How do you grip a protein surface where the greasy patches lie scattered among charges? This site on a peptidoglycan-binding protein from Rothia dentocariosa mixes leucine, proline and aromatic rings with lysine, arginine, glutamate and exposed loop backbone. A binder has to cover the nonpolar parts while compensating any polar groups it takes away from water.

The target sequence: MSLESTNLSRRKLLKAGAIGVPAAGVLAFGSTLVTATSANAISADGWWGEETSAGLQRFLNVVVSHFNVTVDGWIRSQPSKYAPYCPGIIGGWEWVSSGQIGSPTIAAMKEWLDVHELGGFLTLPTIRKLQEHYGVNPDYRLDGPSQTIQALQNEINQYV

The starting design, a 63-residue minibinder: QRKNYTEESIKIRKDVEEYAEQLADDDAREFAKDEKDYERLYDMFYNDFLELYLDYFGLEGQQ

A model of the two together, with the target as the first chain:
């Protein structure tokens, strides 16, 4: 077996992750989603409110090793200079003008996104990394409504 | 003048400045599409990171 032949098969297999989800697999996942209609499911409307913050905390408790916070739907101590970039954030979130200490939830999200900045602050590079993660135009904005926020909400709902 | 700053405070500020430089360089290199864009992004990120971390370490206003 040649290396070129093996590489071609691996690329098709990687693409099959997006293409090769069988109709039965999609239905099983959809059936699981229907069966798992949970009180924890959140709106996926592109607006970041308290339930999005709570959903993010539940999601990060699952996907980030050694992260475990009380799910309270509250992301505190974020630099208010970034608020104009985030009109889609309407709740579950505290903007402060100084003395910010950050949020352990945002620190975990940055670890999940492979952003290696000290402190739990949502920065413009962090927003861009989130946008790149979902294949959304990297404009450093979480608009109201936001395709980026909606994609995050949809991913959060896969873990309810 | 009264000595209100310690050698530790001065060293911490220098470390913050170097950290902001490192972060800005890393992000600008990752995101920039050309050298002009790199310079623009670096200045933007550096000033943002510097302000952020001076406040985080309680050094805001010691500049």
């Amino acid at each position: 077996m040649s290396l070129e032949s093996t590489n071609l098969s691996r690329r098709k297999l990687l693409k099959a992750g997006a293409i090769g989800v069988p109709a039965a697999g999609v239905l099983a996942f959809g059936s699981t989603l229907v069966t798992a209609t949970s009180a924890n499911a959140i709106s996926a409307d592109g607006w970041w409110g308290e339930e999005t913050s709570a959903g993010l905390q539940r999601f990060l408790n699952v996907v980030v090793s050694h992260f475990n916070v009380t799910v309270d739907g509250w992301i505190r101590s974020q630099p208010s200079k970034y608020a104009p970039y985030c009109p889609g954030i309407i709740g579950g979130w505290e903007w402060v003008s100084s003395g910010q200490i950050g949020s352990p939830t945002i620190a975990a999200m940055k670890e999940w996104l492979d952003v290696h900045e000290l402190g739990g602050f949502l920065t413009l590079p962090t927003i861009r990394k989130l946008q790149e993660h979902y294949g959304v135009n990297p404009d450093y904005r979480l608009d109201g409504p936001s395709q980026t926020i909606q994609a995050l909400q949809n991913e959060i709902n896969q873990y309810v | 003048q009264r000595k209100n700053y310690t050698e530790e405070s001065i060293k911490i500020r220098k470390d913050v400045e170097e950290y902001a430089e490192q972060l800005a360089d890393d992000d600008a290199r990752e995101f920039a599409k050309d050298e002009k864009d790199y310079e623009r992004l670096y200045d933007m990120f550096y000033n943002d990171f510097l302000e952020l971390y001076l406040d985080y370490f309680g050094l805001e206003g010691q500049q």

The structures here are computed, and every change in binding is a prediction rather than a measurement. Each mutant is built from the best design so far, called the reference, and compared with it. The binder meets the target with two helices, and all residues numbered above 63 belong to the target.

Y56W leaves computed binding about the same. On the binder's second helix, Tyr56 lies against the target's Leu118 and Phe121. Tryptophan keeps both and reaches Gly119, but neighboring Asp55 loses its hydrogen bonds to the target backbone, so gains and losses may cancel. The starting design remains the reference.

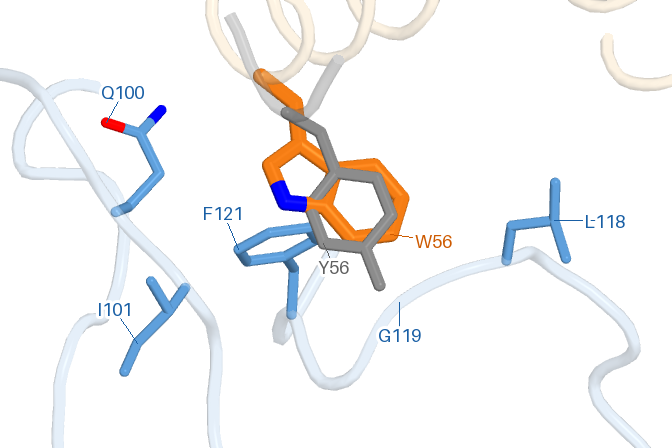
Y56W near Leu118, Gly119 and Phe121, with the old side chain in gray, the new one in orange and target residues in blue. The close-ups each come from a single predicted structure, whose polar contacts are dashed; the text follows the consensus of the predictions, so the two can differ.

E30K is predicted to bind far more weakly and is dropped. Glu30, on the first helix, forms a salt bridge with target Lys129, although it also sits near the like charge of Glu132. With lysine there, the binder has no reliable placement. Pairing with Lys129 probably matters more than relieving repulsion from Glu132.

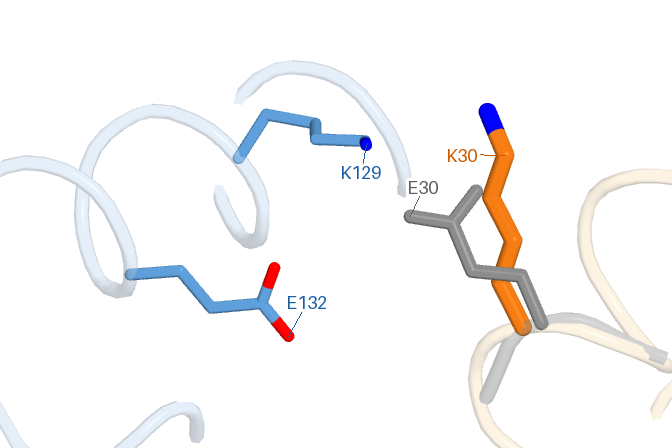
E30K laid onto the reference pose, beside target Lys129 and Glu132.

With D55H, computed binding goes down. The binder's Asp55 rests on Ser98 and hydrogen bonds to the backbone of Gly99 and Gln100 in a target loop. Histidine still touches Ser98 and bonds to Gln100, but gives up the backbone bonds. A carboxylate may suit this polar loop better than a ring, and aspartate stays.

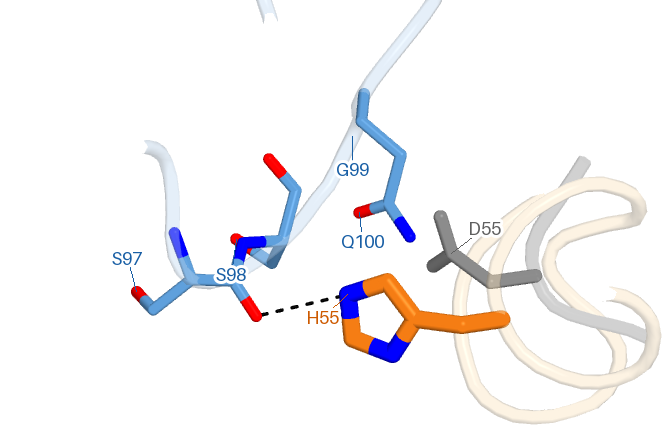
D55H beside the target loop from Ser97 to Gln100.

Y19W is expected to reduce affinity sharply. Tyr19, on the first helix, does two jobs at target Leu118: its ring presses against the residue and its hydroxyl bonds to the backbone. Tryptophan is bulkier and lacks that hydroxyl, which may be why its bound position is uncertain. Tyrosine is retained.

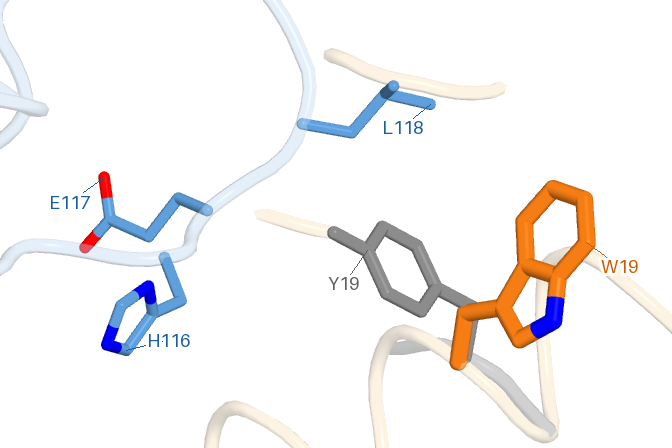
Y19W with target His116, Glu117 and Leu118.

F57W makes little difference to predicted binding and is not kept. Phe57 on the second helix touches target Leu118, whereas tryptophan finds no lasting partner. Elsewhere, binder Met44 gains contact with Leu124 and Asp55 loses a backbone bond. The original ring's contact appears dispensable.

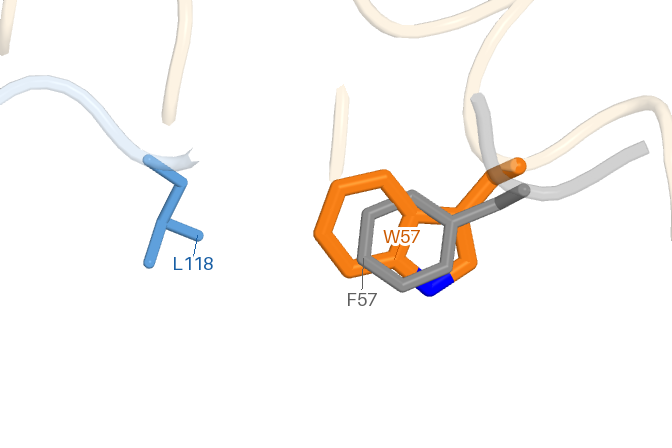
F57W near target Leu118.

For F45M, computed binding is essentially unchanged. Phe45 on the second helix covers target Pro125, and methionine does the same while also reaching Tyr140. A flexible nonpolar chain seems able to stand in for the ring, but the reference keeps phenylalanine.

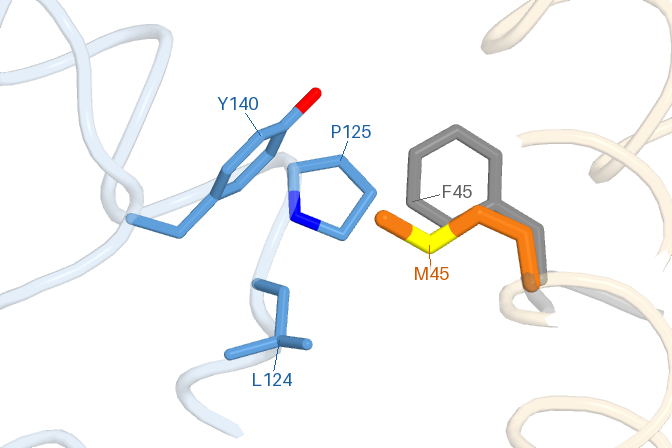
F45M among target Leu124, Pro125 and Tyr140.

D27Y+F49L+D55E is predicted to bind more tightly and becomes the reference. On the first helix, Asp27 holds a negative charge close to target Glu117. Tyrosine replaces that repulsion with a hydrogen bond and still touches Pro125. On the second helix, Leu49 contacts Thr123 in place of phenylalanine's Glu117 and Pro125, while Glu55 trades aspartate's backbone bonds for packing and a hydrogen bond with Gln100. Removing the charge conflict is a plausible explanation, but this mutant cannot separate the three mutations.

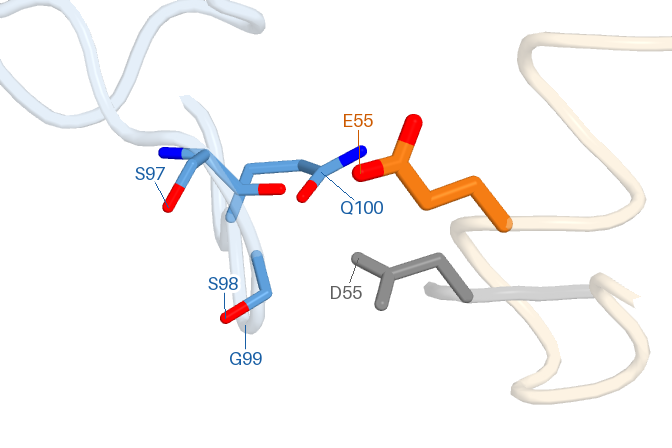
D55E beside target Ser97, Ser98, Gly99 and Gln100.

D48W lowers computed binding and is set aside. In the reference, Asp48 on the second helix makes a salt bridge with target Lys81 and a hydrogen bond with Tyr82. Tryptophan spreads over Tyr82, Tyr85, Thr123 and Leu124, and binder Glu55 picks up a bridge to Lys81. Even so, the added contact apparently fails to repay the loss of aspartate's polar interactions.

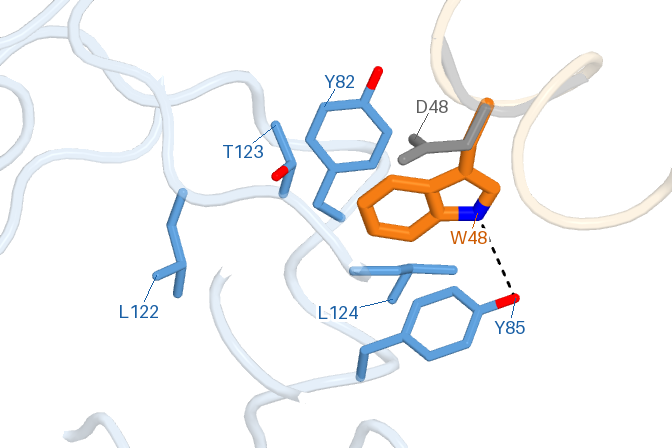
D48W among target Tyr82, Tyr85, Thr123 and Leu124, with the old binder laid onto the new pose.

Y27M is expected to reduce affinity, so Tyr27 stays. Methionine touches target Pro125 and Lys129 but cannot reproduce tyrosine's hydrogen bond to Glu117. Since both side chains are neutral, tyrosine seems to offer something beyond the mere absence of a negative charge.

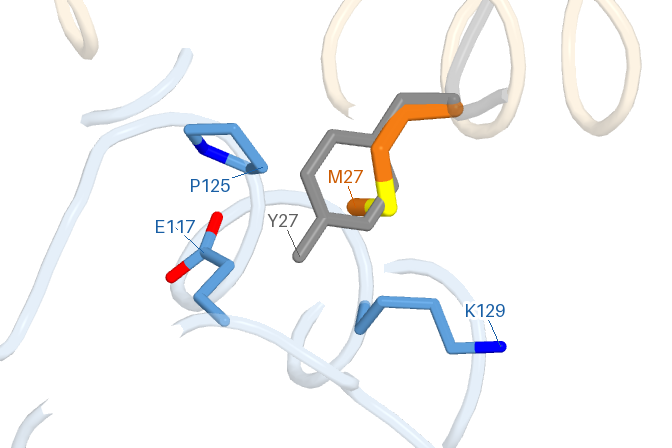
Y27M near target Glu117, Pro125 and Lys129, with the old binder laid onto the new pose.

With F31I, computed binding falls steeply, and the mutation is discarded. Phe31 on the first helix lies across Arg128, Lys129 and Glu132 of a target helix, while isoleucine reaches only Arg128. These charged residues have long carbon stems, which a broad, flat ring probably covers better than a short, branched chain.

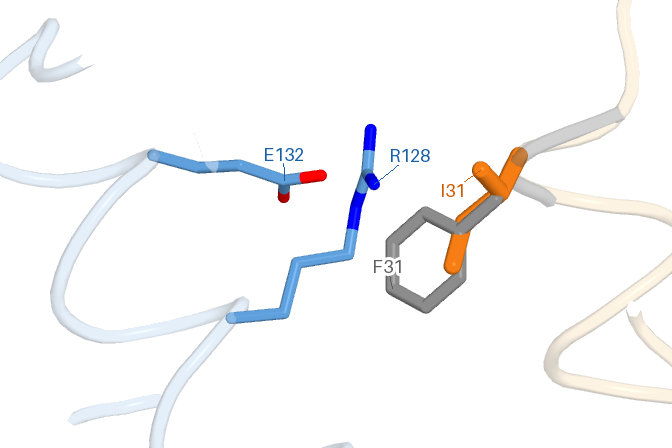
F31I near target Arg128 and Glu132, with the old binder laid onto the new pose.

D48N is predicted to bind much more weakly and is also discarded. Asparagine has nearly the shape of the binder's aspartate but no charge for the salt bridge with target Lys81, and no dependable bound arrangement emerges. Together with D48W, this suggests that the negative charge itself matters here.

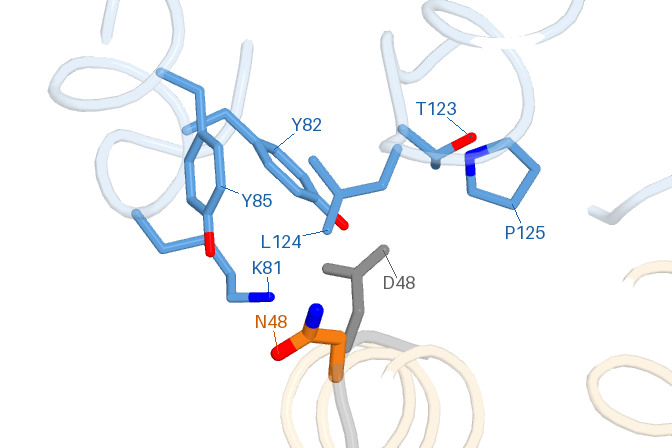
D48N laid onto the reference pose, near target Lys81, Tyr82 and Leu124.

F31W is expected to enhance affinity and joins the reference. Tryptophan keeps phenylalanine's contacts with target Arg128, Lys129 and Glu132, extends to Pro125, and donates a hydrogen bond to Glu132. Binder Tyr27 also settles against Glu117. Across isoleucine, phenylalanine and tryptophan, wider coverage of this helix tracks with better predictions, and the ring NH may add to the benefit.

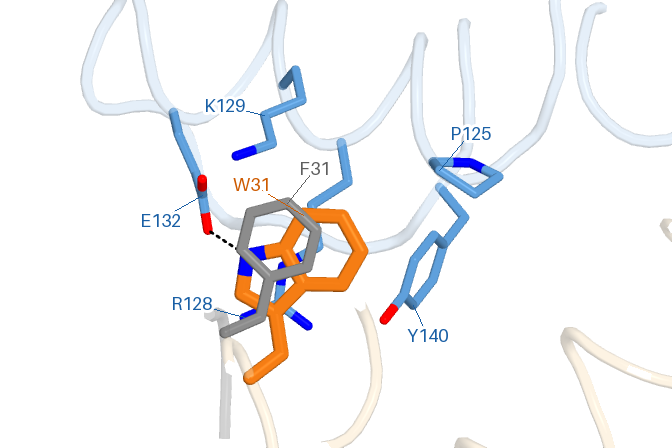
F31W with target Pro125, Arg128, Lys129, Glu132 and Tyr140.

With K14A, computed binding goes up, and the mutation is carried forward. Neither lysine nor alanine at this first-helix position makes a persistent contact with the target, so the contacts do not explain the gain. Alanine's preference for helices or the change in net charge might contribute.

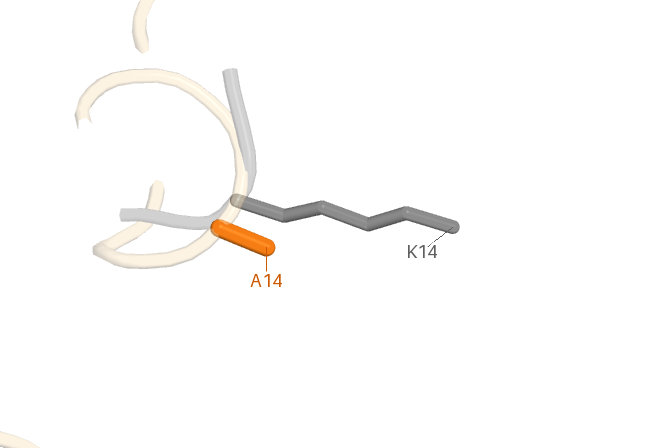
K14A, with no target residue close enough to be drawn.

W31D+F45L+F57W is predicted to bind far more weakly, leaving the reference as it is. Asp31 gains a salt bridge to target Arg128 and a hydrogen bond to Tyr140, but abandons Pro125, Lys129 and Glu132. Leu45 keeps Pro125 and loses Tyr140, while Trp57 leans on Leu118. Losing the ring at position 31 is a likely cost, given F31I, though the other mutations may share in it.

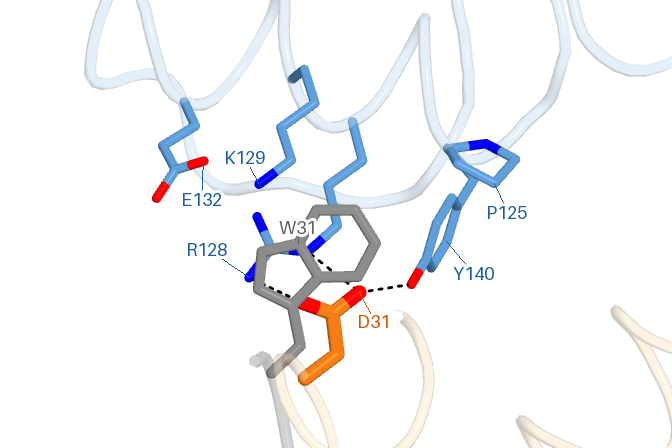
W31D with target Pro125, Arg128, Lys129, Glu132 and Tyr140.

Y19F+L41I+Y53E sends computed binding sharply down and is rejected. In the reference, Tyr19 and Tyr53, one from each helix, both touch target Leu118 and hydrogen bond to its backbone, while Leu41 only grazes Tyr140. The mutant removes one hydroxyl and swaps the other tyrosine for an acid, plausibly undoing that grip. It cannot be placed with confidence, and the share of each mutation is unknown.

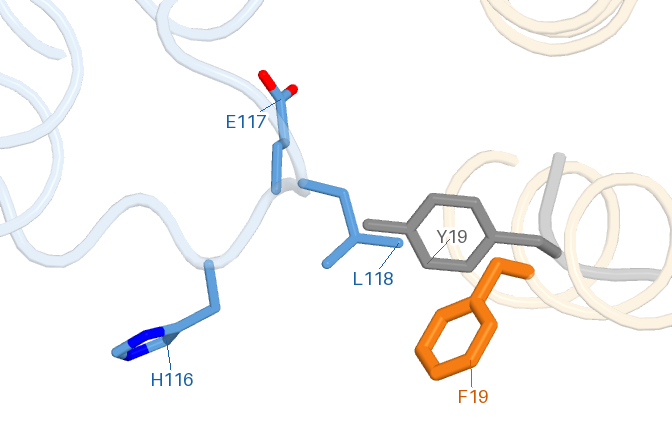
Y19F laid onto the reference pose, beside target His116, Glu117 and Leu118.

I10V+Y27F+Y56R is expected to reduce affinity greatly and is not adopted. Valine, in a binder loop, loses isoleucine's faint contact with target Leu118. Phe27 keeps Pro125 but lets go of Glu117, which bonds to binder Tyr53 instead, and Arg56 keeps Phe121 but loses Gly119. The missing hydroxyl at position 27 echoes Y27M, although it is not tested alone here.

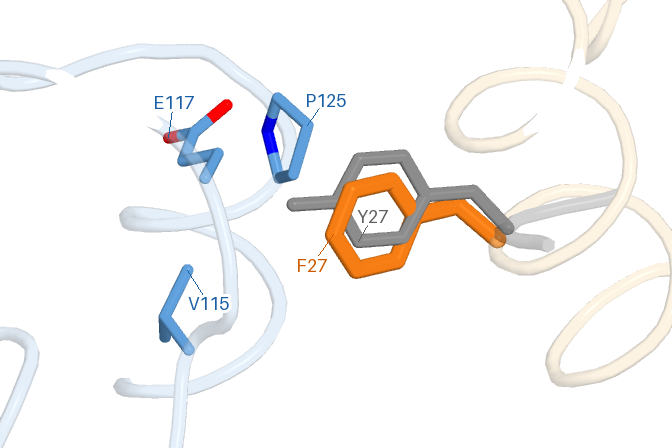
Y27F near target Val115, Glu117 and Pro125.

For L52I+Y56S+F57Y, computed binding goes down, so the reference holds. Ile52 retains leucine's contacts with target Pro79 and Phe121 and adds Lys81 and Tyr82. Ser56 still touches Phe121 but not Gly119, and Tyr57 loses an already marginal contact with Leu118. Binder Asp48 also loses its backbone hydrogen bond with Lys81. That loss or the smaller side chain at 56 could outweigh the new packing, but no single cause is isolated.

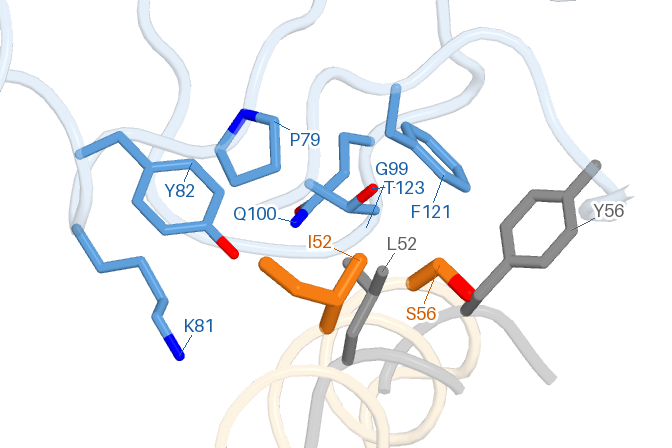
L52I+Y56S among target Pro79, Lys81, Tyr82 and Phe121.

Y53A is predicted to bind much more weakly and is dropped. Alanine loses both tyrosine's packing against target Leu118 and its hydrogen bond to that backbone. Binder Leu49 and Phe57 gain contact with Glu117 and Leu118 respectively, apparently without compensating. This single mutation supports Tyr53 as an anchor in its own right.

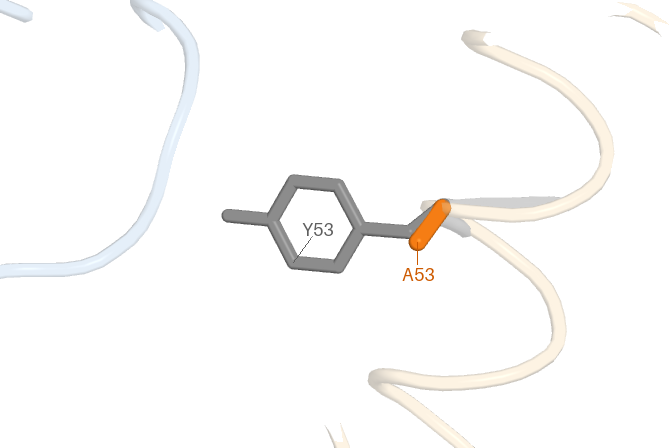
Y53A with the old binder laid onto the new pose and no target residue close enough to be drawn.

E55D leaves predicted affinity about level, and Glu55 stays. Glutamate touches and hydrogen bonds to target Gln100, while the restored aspartate rests on Ser98 and bonds to Gln100 and the Gly99 backbone. Either acid seems to suit this loop, which suggests that the earlier gain from D27Y+F49L+D55E owes more to the other two mutations.

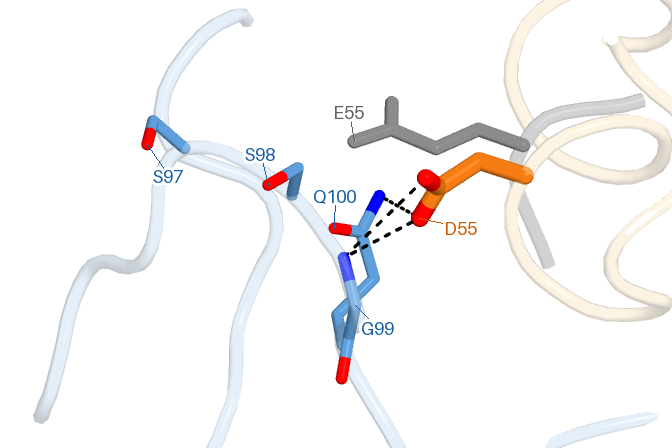
E55D beside the target loop from Ser97 to Gln100.

The best design overall is K14A+D27Y+F31W+F49L+D55E. It is predicted to bind far more tightly than the start, and its interface is modelled with confidence.

Its sequence: QRKNYTEESIKIRADVEEYAEQLADDYAREWAKDEKDYERLYDMFYNDLLELYLEYFGLEGQQ

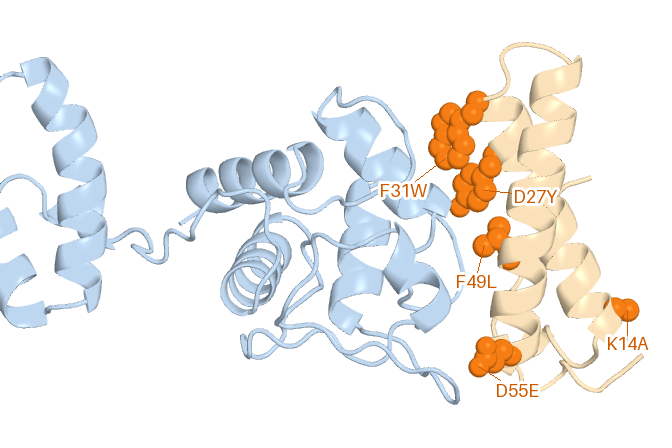
The whole final complex, with the target in pale blue, the binder in pale orange and the side chains that differ from the start as orange spheres.

The predictions favor a binder whose aromatic side chains both cover surface and make hydrogen bonds. That means tyrosines at binder positions 19 and 53 for target Leu118 and its backbone, tyrosine at 27 for Glu117 and Pro125, and tryptophan at 31 across Arg128, Lys129 and Glu132. They also favor acids at 30 and 48, paired with the target's Lys129 and Lys81. There is more latitude elsewhere: aspartate or glutamate at 55, phenylalanine or methionine at 45, and tryptophan in place of the rings at 56 or 57. Away from the interface, alanine is preferred to lysine at 14.

The changes to avoid, by these predictions, are reversing or neutralizing the acids at 30 and 48, shrinking the rings at 31 and 53, and giving up the tyrosines at 19 and 27. Extra contact alone is a poor guide on this target, especially when it costs a well-placed charge or hydrogen bond.